Q: What surface of the target does this binder cover?

A: A patch of helices and neighboring loops on a bacterial non-canonical purine NTP pyrophosphatase of the RdgB/HAM1 family. Phenylalanines and leucines lie there among lysines and other polar residues.

Q: The target sequence is: MSKLKLSDLTVVTSSVYKLSEINEILGTNHKVSKLDIPEIQSLDLDEVIENKAKSAYEKVKKPVLVEDVSFEIKILKGLPGTFIKFFLKTLGTEGTVALVKGKNTTTKVTAAAAIYNGKNLKIFKGIVHGTLSPKDHGKFGFGFDKVFIPRGYKQTLAQMPPSLKNKISHRAKALKKVLAFLDSQSQ

The starting minibinder, 66 residues long, is: SPEEKEADKQALLAKWRRIKEIFLELLQRIIDDEGLSDDDREFFKNIRALLNRVYSRGKERFAASQ

This is the structural model for those sequences.
């Protein structure tokens, strides 16, 4: 079986911001996908990313890379989880944090990156723990970046330039594992 | 096209309905946990009420955009 190379992968995402970070971390220049990929609704990130990878492959018919995120607030028993985008669309970043105002804001953010070649599925995860700012801070990034303060830092992800964020983020951690896996295959 | 816009709207509403159903089921199981403190139970009841309002507002905004 021929080994899978980074250049063989098609990154499938409709998010311009997510794609920009993926390209920067991987050193690629993929373009935004206009494909209508069916989405399942589940709090199980593994189930979500597996379905997304298989659906993306069926549309592209080539090896794919897909990515998704779970945003788990401890006192909310892991909610909103994989539905973080719905909360951001309806409540915004400050509205989402307001749900836990005055309480413990411990949060775990997990990125899952999957590669799928039509036969073999591999899932790689990057995890970052942190807390939530009650107010938006910073001018970089996207999504929840203006309120998420990763452990070990006093800044939100949105207060970090892309060069720093893409070194330490949940997405960066997941994608570096993809790169390590692809490198190990070229041996 | 008007048909494509209506289909997109219905797909989004179906997605939000499923998200709401999943959240309400989970929240109900949390609220019904006999080991949960009264303060925490009230907290999760308030989250449940908010989720219902957020879902209803989402439907209203989509309907109004037609």
């Amino acid at each position: 079986m021929s080994k899978l190379k980074l250049s063989d992968l098609t990154v499938v995402t409709s998010s311009v911001y997510k794609l920009s970070e993926i390209n920067e971390i991987l050193g690629t220049n993929h373009k935004v996908s206009k494909l209508d990929i069916p989405e399942i609704q589940s709090l199980d990130l593994d189930e979500v990313i597996e379905n997304k990878a298989k659906s993306a492959y069926e549309k592209v018919k080539k090896p794919v890379l897909v990515e998704d995120v779970s945003f788990e607030i401890k006192i909310l028993k892991g909610l909103p989880g994989t539905f973080i985008k719905f909360f951001l669309k309806t409540l915004g970043t400050e509205g989402t944090v307001a749900l836990v105002k005055g309480k413990n804001t411990t949060t775990k953010v997990t990125a899952a990156a999957a590669i799928y070649n039509g036969k073999n599925l591999k899932i790689f995860k990057g995890i970052v723990h942190g807390t939530l700012s009650p107010k938006d801070h910073g001018k970089f990034g996207f999504g929840f970046d203006k309120v998420f303060i990763p452990r070990g830092y006093k800044q939100t992800l949105a207060q970090m330039p892309p060069s720093l964020k893409n070194k330490i983020s949940h997405r960066a951690k997941a994608l570096k594992k993809v790169l390590a896996f692809l490198d190990s295959q070229s041996q | 096209s008007p048909e494509e816009k209506e289909a997109d709207k219905q797909a989004l509403l179906a997605k939000w309905r499923r998200i709401k159903e999943i959240f309400l089921e989970l929240l109900q199981r949390i609220i019904d946990d006999e080991g949960l403190s009264d303060d925490d139970r009230e907290f999760f009841k308030n989250i449940r009420a908010l989720l219902n309002r957020v879902y209803s507002r989402g439907k209203e905004r989509f309907a109004a955009s037609q």

What kind of evidence describes its mutants?

A: Every structure, and every gain, loss or neutral effect, is estimated by computation rather than measured. Each mutant is made from the baseline, the best design so far, and compared with it.

Q: What does L26Y do in the binder's first helix?

A: The original leucine touches target L79. With tyrosine, predicted affinity is far higher, and this mutant becomes the baseline. Y26 keeps L79, reaches target L43 and K77, and hydrogen-bonds to the K77 backbone. The larger ring probably bridges the loops while its hydroxyl anchors it. Elsewhere, binder L27 and L51 pick up target L79 and F87 respectively, while binder V54 loses target F86.

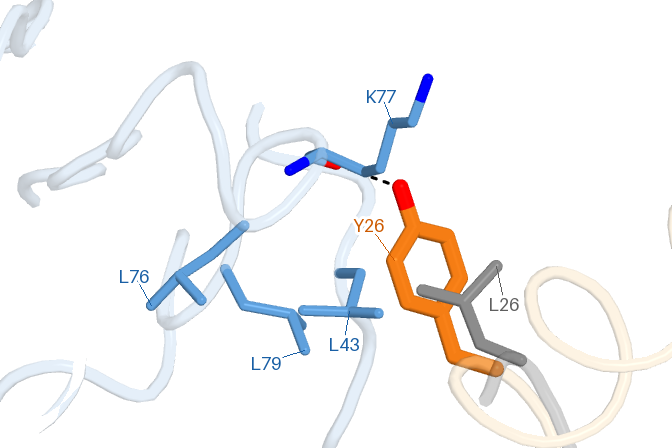
L26Y beside target L43, L76, K77 and L79, with the old side chain gray, the new one orange and target residues blue. Only one of the repeated predictions is pictured each time, with dashes for its possible hydrogen bonds; only those that persist from model to model count as bonds in the text.

Q: How about F23T, on the same helix?

A: F23 lies against target L79, P80, F83, F86 and F87. The change is predicted to boost binding and is carried forward. T23 touches just L79 and F87, while binder W16 gains target K89. The phenylalanine may have been crowded, so a long list of neighbors need not mean a good fit.

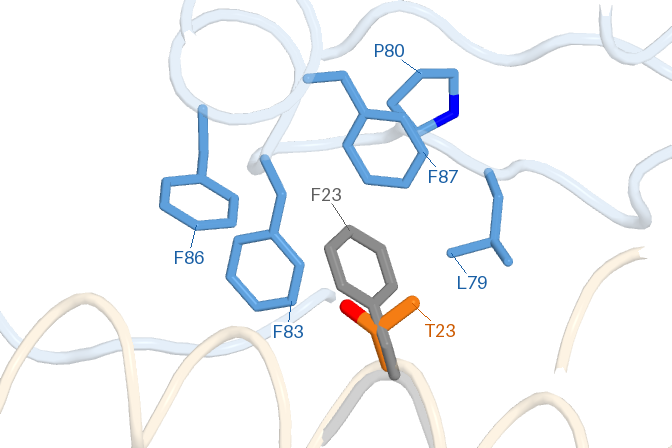
F23T with target L79, P80, F83, F86 and F87.

Q: And I22V, next door?

A: I22 contacts target Q41, L43 and F83. Predicted affinity is about the same, so the baseline stays. The shorter valine retains only F83, suggesting that the other contacts add little from this position.

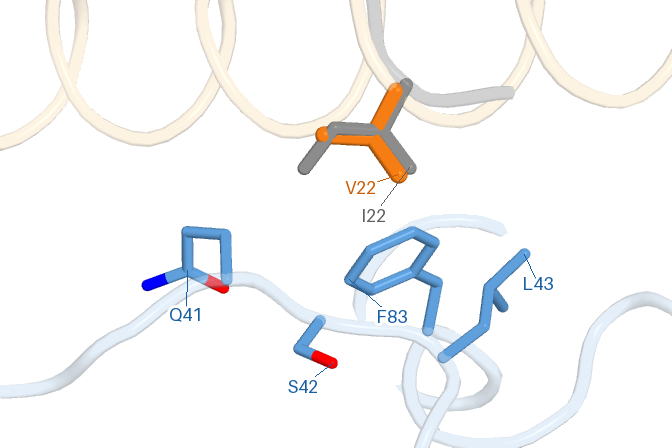
I22V near target Q41, S42, L43 and F83.

Q: What happens with G58F in the second helix?

A: The glycine has no consistent contact with the target. This mutant is predicted to bind more tightly and becomes the baseline. F58 rests on target K89 and T90, where its ring probably covers nonpolar parts of side chains that glycine cannot reach.

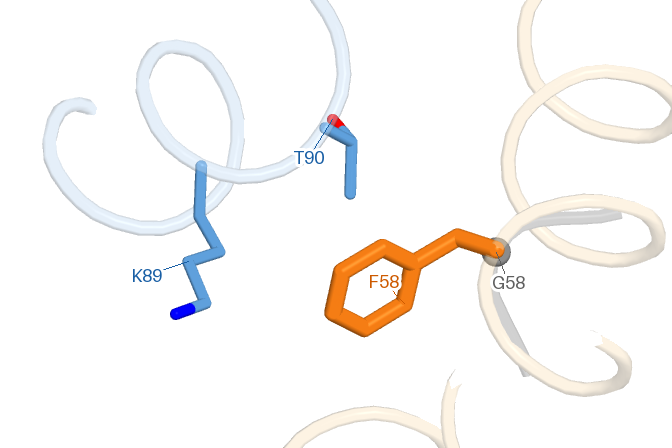
G58F alongside target K89 and T90.

Q: D8R reverses a charge in the first helix. What follows?

A: D8 makes no lasting target contact. The mutant is comparable by the score and is not kept. Arginine finds no steady partner either, so the position is probably too remote for its charge to matter.

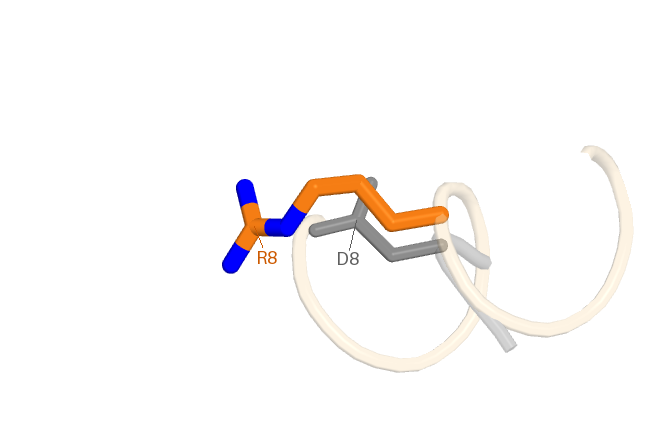
D8R, with no target residue near enough to draw.

Q: What about Y55F in the second helix?

A: Y55 sits against target F86. Removing its hydroxyl is predicted to boost binding, and the change joins the baseline. F55 touches target F86, F87 and T90. Binder I47, L51 and F58 also gain target L76, L99 and F86, respectively. A wholly nonpolar ring may settle more easily into this hydrophobic patch, bringing its helix along.

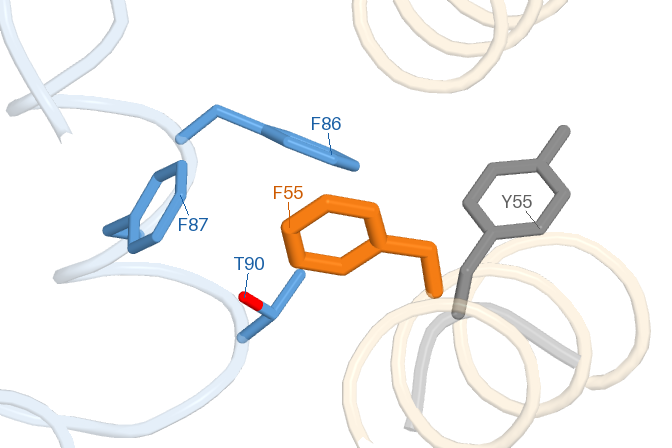
Y55F with target F86, F87 and T90.

Q: Back at position 22, how does I22Y fare?

A: The isoleucine still meets target Q41, L43 and F83. Predicted binding is essentially unchanged, and I22 stays. Tyrosine keeps those neighbors, adds target S42 and hydrogen-bonds to the L43 backbone. The added contacts do not explain the flat result, though, together with valine, it suggests a position tolerant of size.

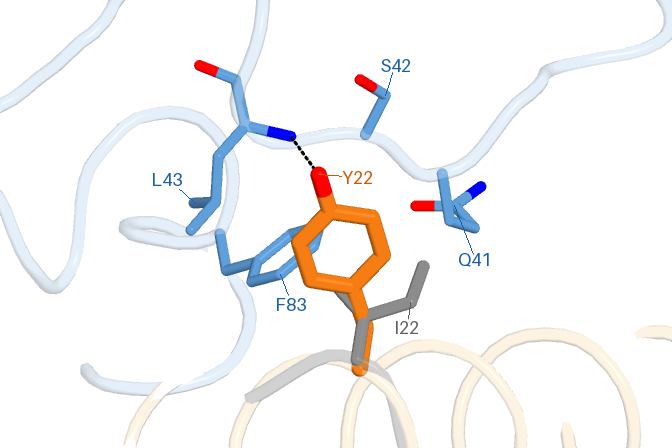
I22Y beside target Q41, S42, L43 and F83.

Q: And W16Y in the first helix?

A: W16 leans on target F86 and K89. The mutant is predicted to bind about as tightly, so tryptophan remains. Y16 touches only F86, which suggests that the K89 contact is dispensable here.

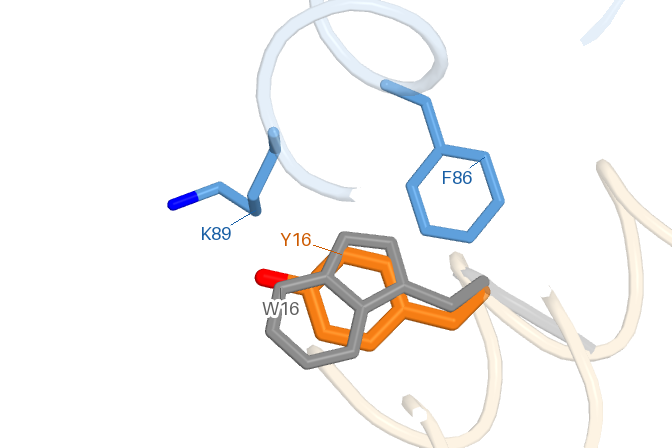
W16Y near target F86 and K89.

Q: What does T23W do?

A: In the current baseline, this first-helix threonine touches only target L79. Predicted affinity is far lower with tryptophan, and the change is dropped. W23 contacts target F83, F86 and F87, but binder F55 loses F87 and T90, and binder F58 loses F86. The bulky ring probably competes with the second helix for the same surface, consistent with threonine also outranking phenylalanine.

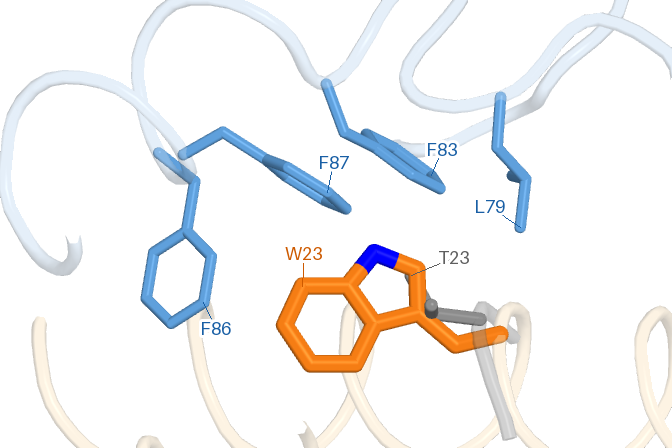
T23W with target L79, F83, F86 and F87.

Q: How does L51H compare?

A: L51, in the second helix, nestles against target F87 and L99. The mutant is inferior by the score, so leucine stays. H51 touches F86 and F87 but not L99. Again binder F55 loses target F87 and T90, and binder F58 loses F86. A polar ring probably suits this oily site poorly and unsettles its neighbors.

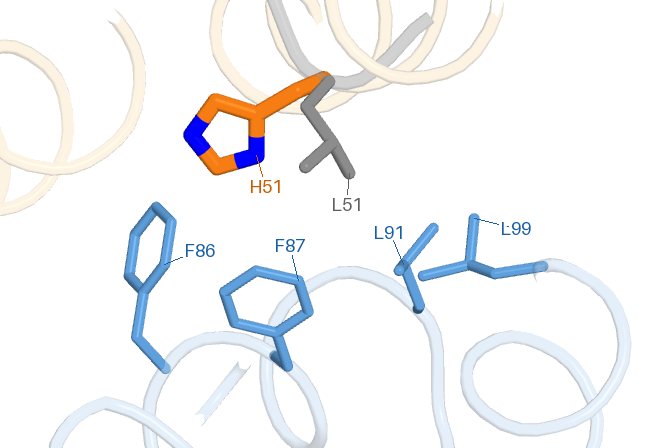
L51H alongside target F86, F87, L91 and L99.

Q: What about I19Q in the first helix?

A: I19 contacts target Q41, F83 and F86. Predicted affinity holds roughly level, and the baseline is unchanged. Glutamine keeps those neighbors and hydrogen-bonds to Q41. However, binder K15, I47 and F58 lose target Q41, L76 and F86, respectively, which may offset the new bond.

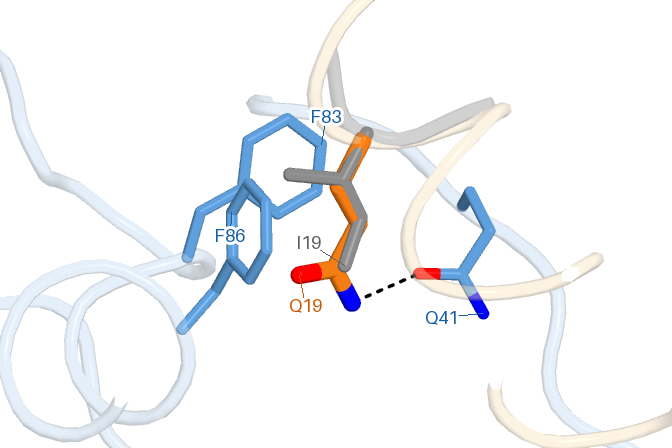
I19Q near target Q41, F83 and F86.

Q: Returning to position 16, what comes of W16I?

A: The tryptophan spans target F86 and K89. The change has little predicted effect on binding and is not adopted. I16 keeps F86 alone, and binder T23 loses target L79. As with tyrosine, a smaller side chain that still reaches F86 seems sufficient.

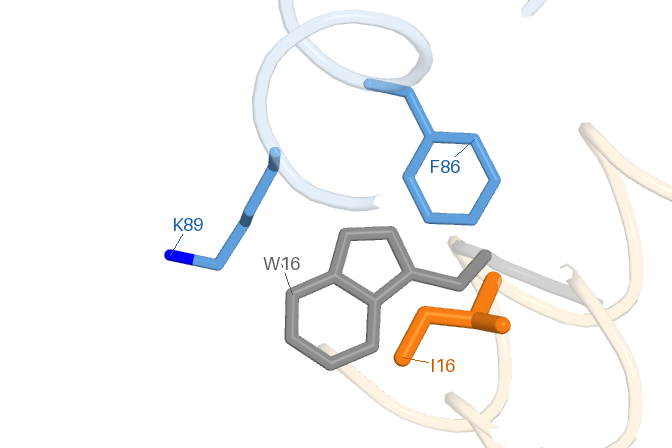
W16I beside target F86 and K89.

Q: And R18H, on that same helix?

A: R18 lies against target Q41. The two designs are about equal by the score, so arginine remains. Histidine also touches Q41, suggesting that neither arginine's length nor its full charge is needed.

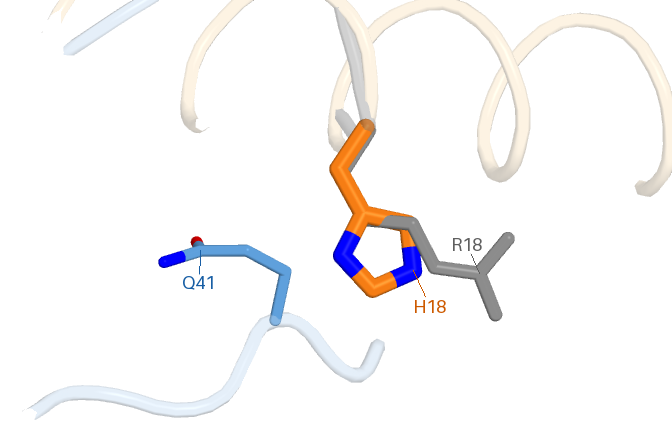
R18H with target Q41.

Q: What happens with I47T in the second helix?

A: I47 touches target L76 and L99. Predicted affinity is similar, and isoleucine is retained. Threonine makes no persistent target contact, so the contacts do not explain why the change is tolerated.

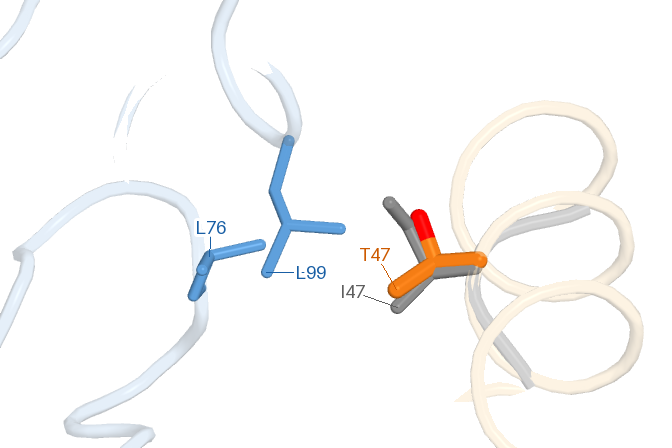
I47T near target L76 and L99.

Q: How about F55T, farther along that helix?

A: F55 rests on target F86, F87 and T90. The mutant is predicted to bind more weakly and is set aside. T55 keeps F86 and T90 but loses F87, while binder L51 loses target L99. Threonine is probably too small and polar to fill the site. Tyrosine also lacks the F87 contact and also ranks below phenylalanine.

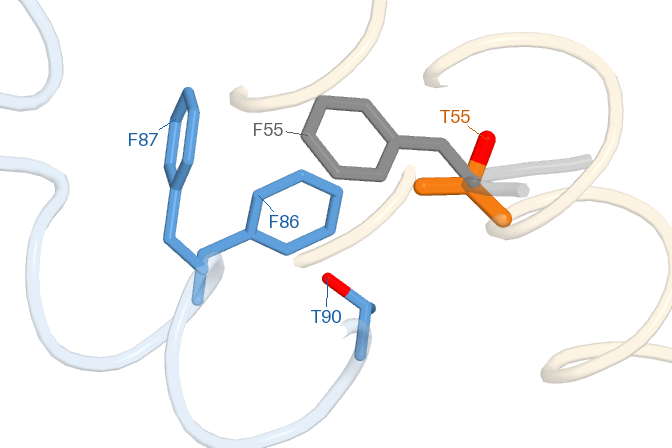
F55T alongside target F86, F87 and T90.

Q: Which design is best overall?

A: The one carrying L26Y, F23T, G58F and Y55F. Its predicted affinity is far higher than the starting design's, and its interface is modelled with confidence. Its sequence is: SPEEKEADKQALLAKWRRIKEITLEYLQRIIDDEGLSDDDREFFKNIRALLNRVFSRFKERFAASQ

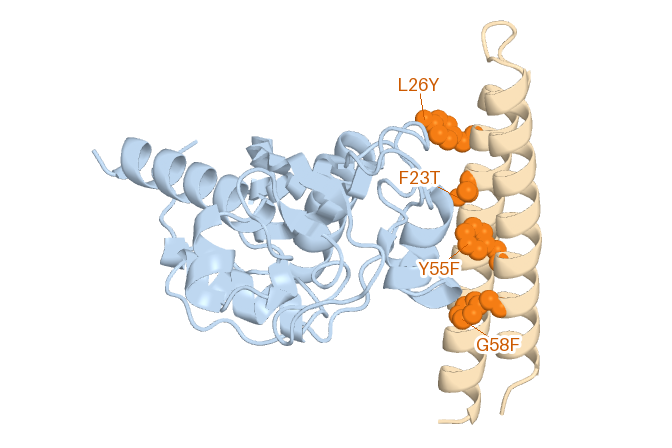
The whole final complex, with the target pale blue, the binder pale orange and side chains that differ from the start as orange spheres.

Q: What does this target want from a binder?

A: The predictions favor nonpolar side chains along the binder's second helix: leucine at 51 and phenylalanines at 55 and 58, together covering target F86, F87, K89, T90 and L99. On the first helix, they favor tyrosine at 26, reaching target L43, L79 and the K77 backbone, and a small residue such as threonine at 23.

Binder positions 8, 16, 18, 19, 22 and 47 tolerate the changes tried, and extra hydrogen bonds at 19 or 22 bring no predicted gain. The salt bridge from binder K15 to target E39 persists, as do the contacts of binder F43 and F44 with target L76, but their importance is untested.

The things to avoid, each predicted to diminish binding, are a bulky aromatic at 23, a polar ring such as histidine at 51, and tyrosine or threonine in place of phenylalanine at 55.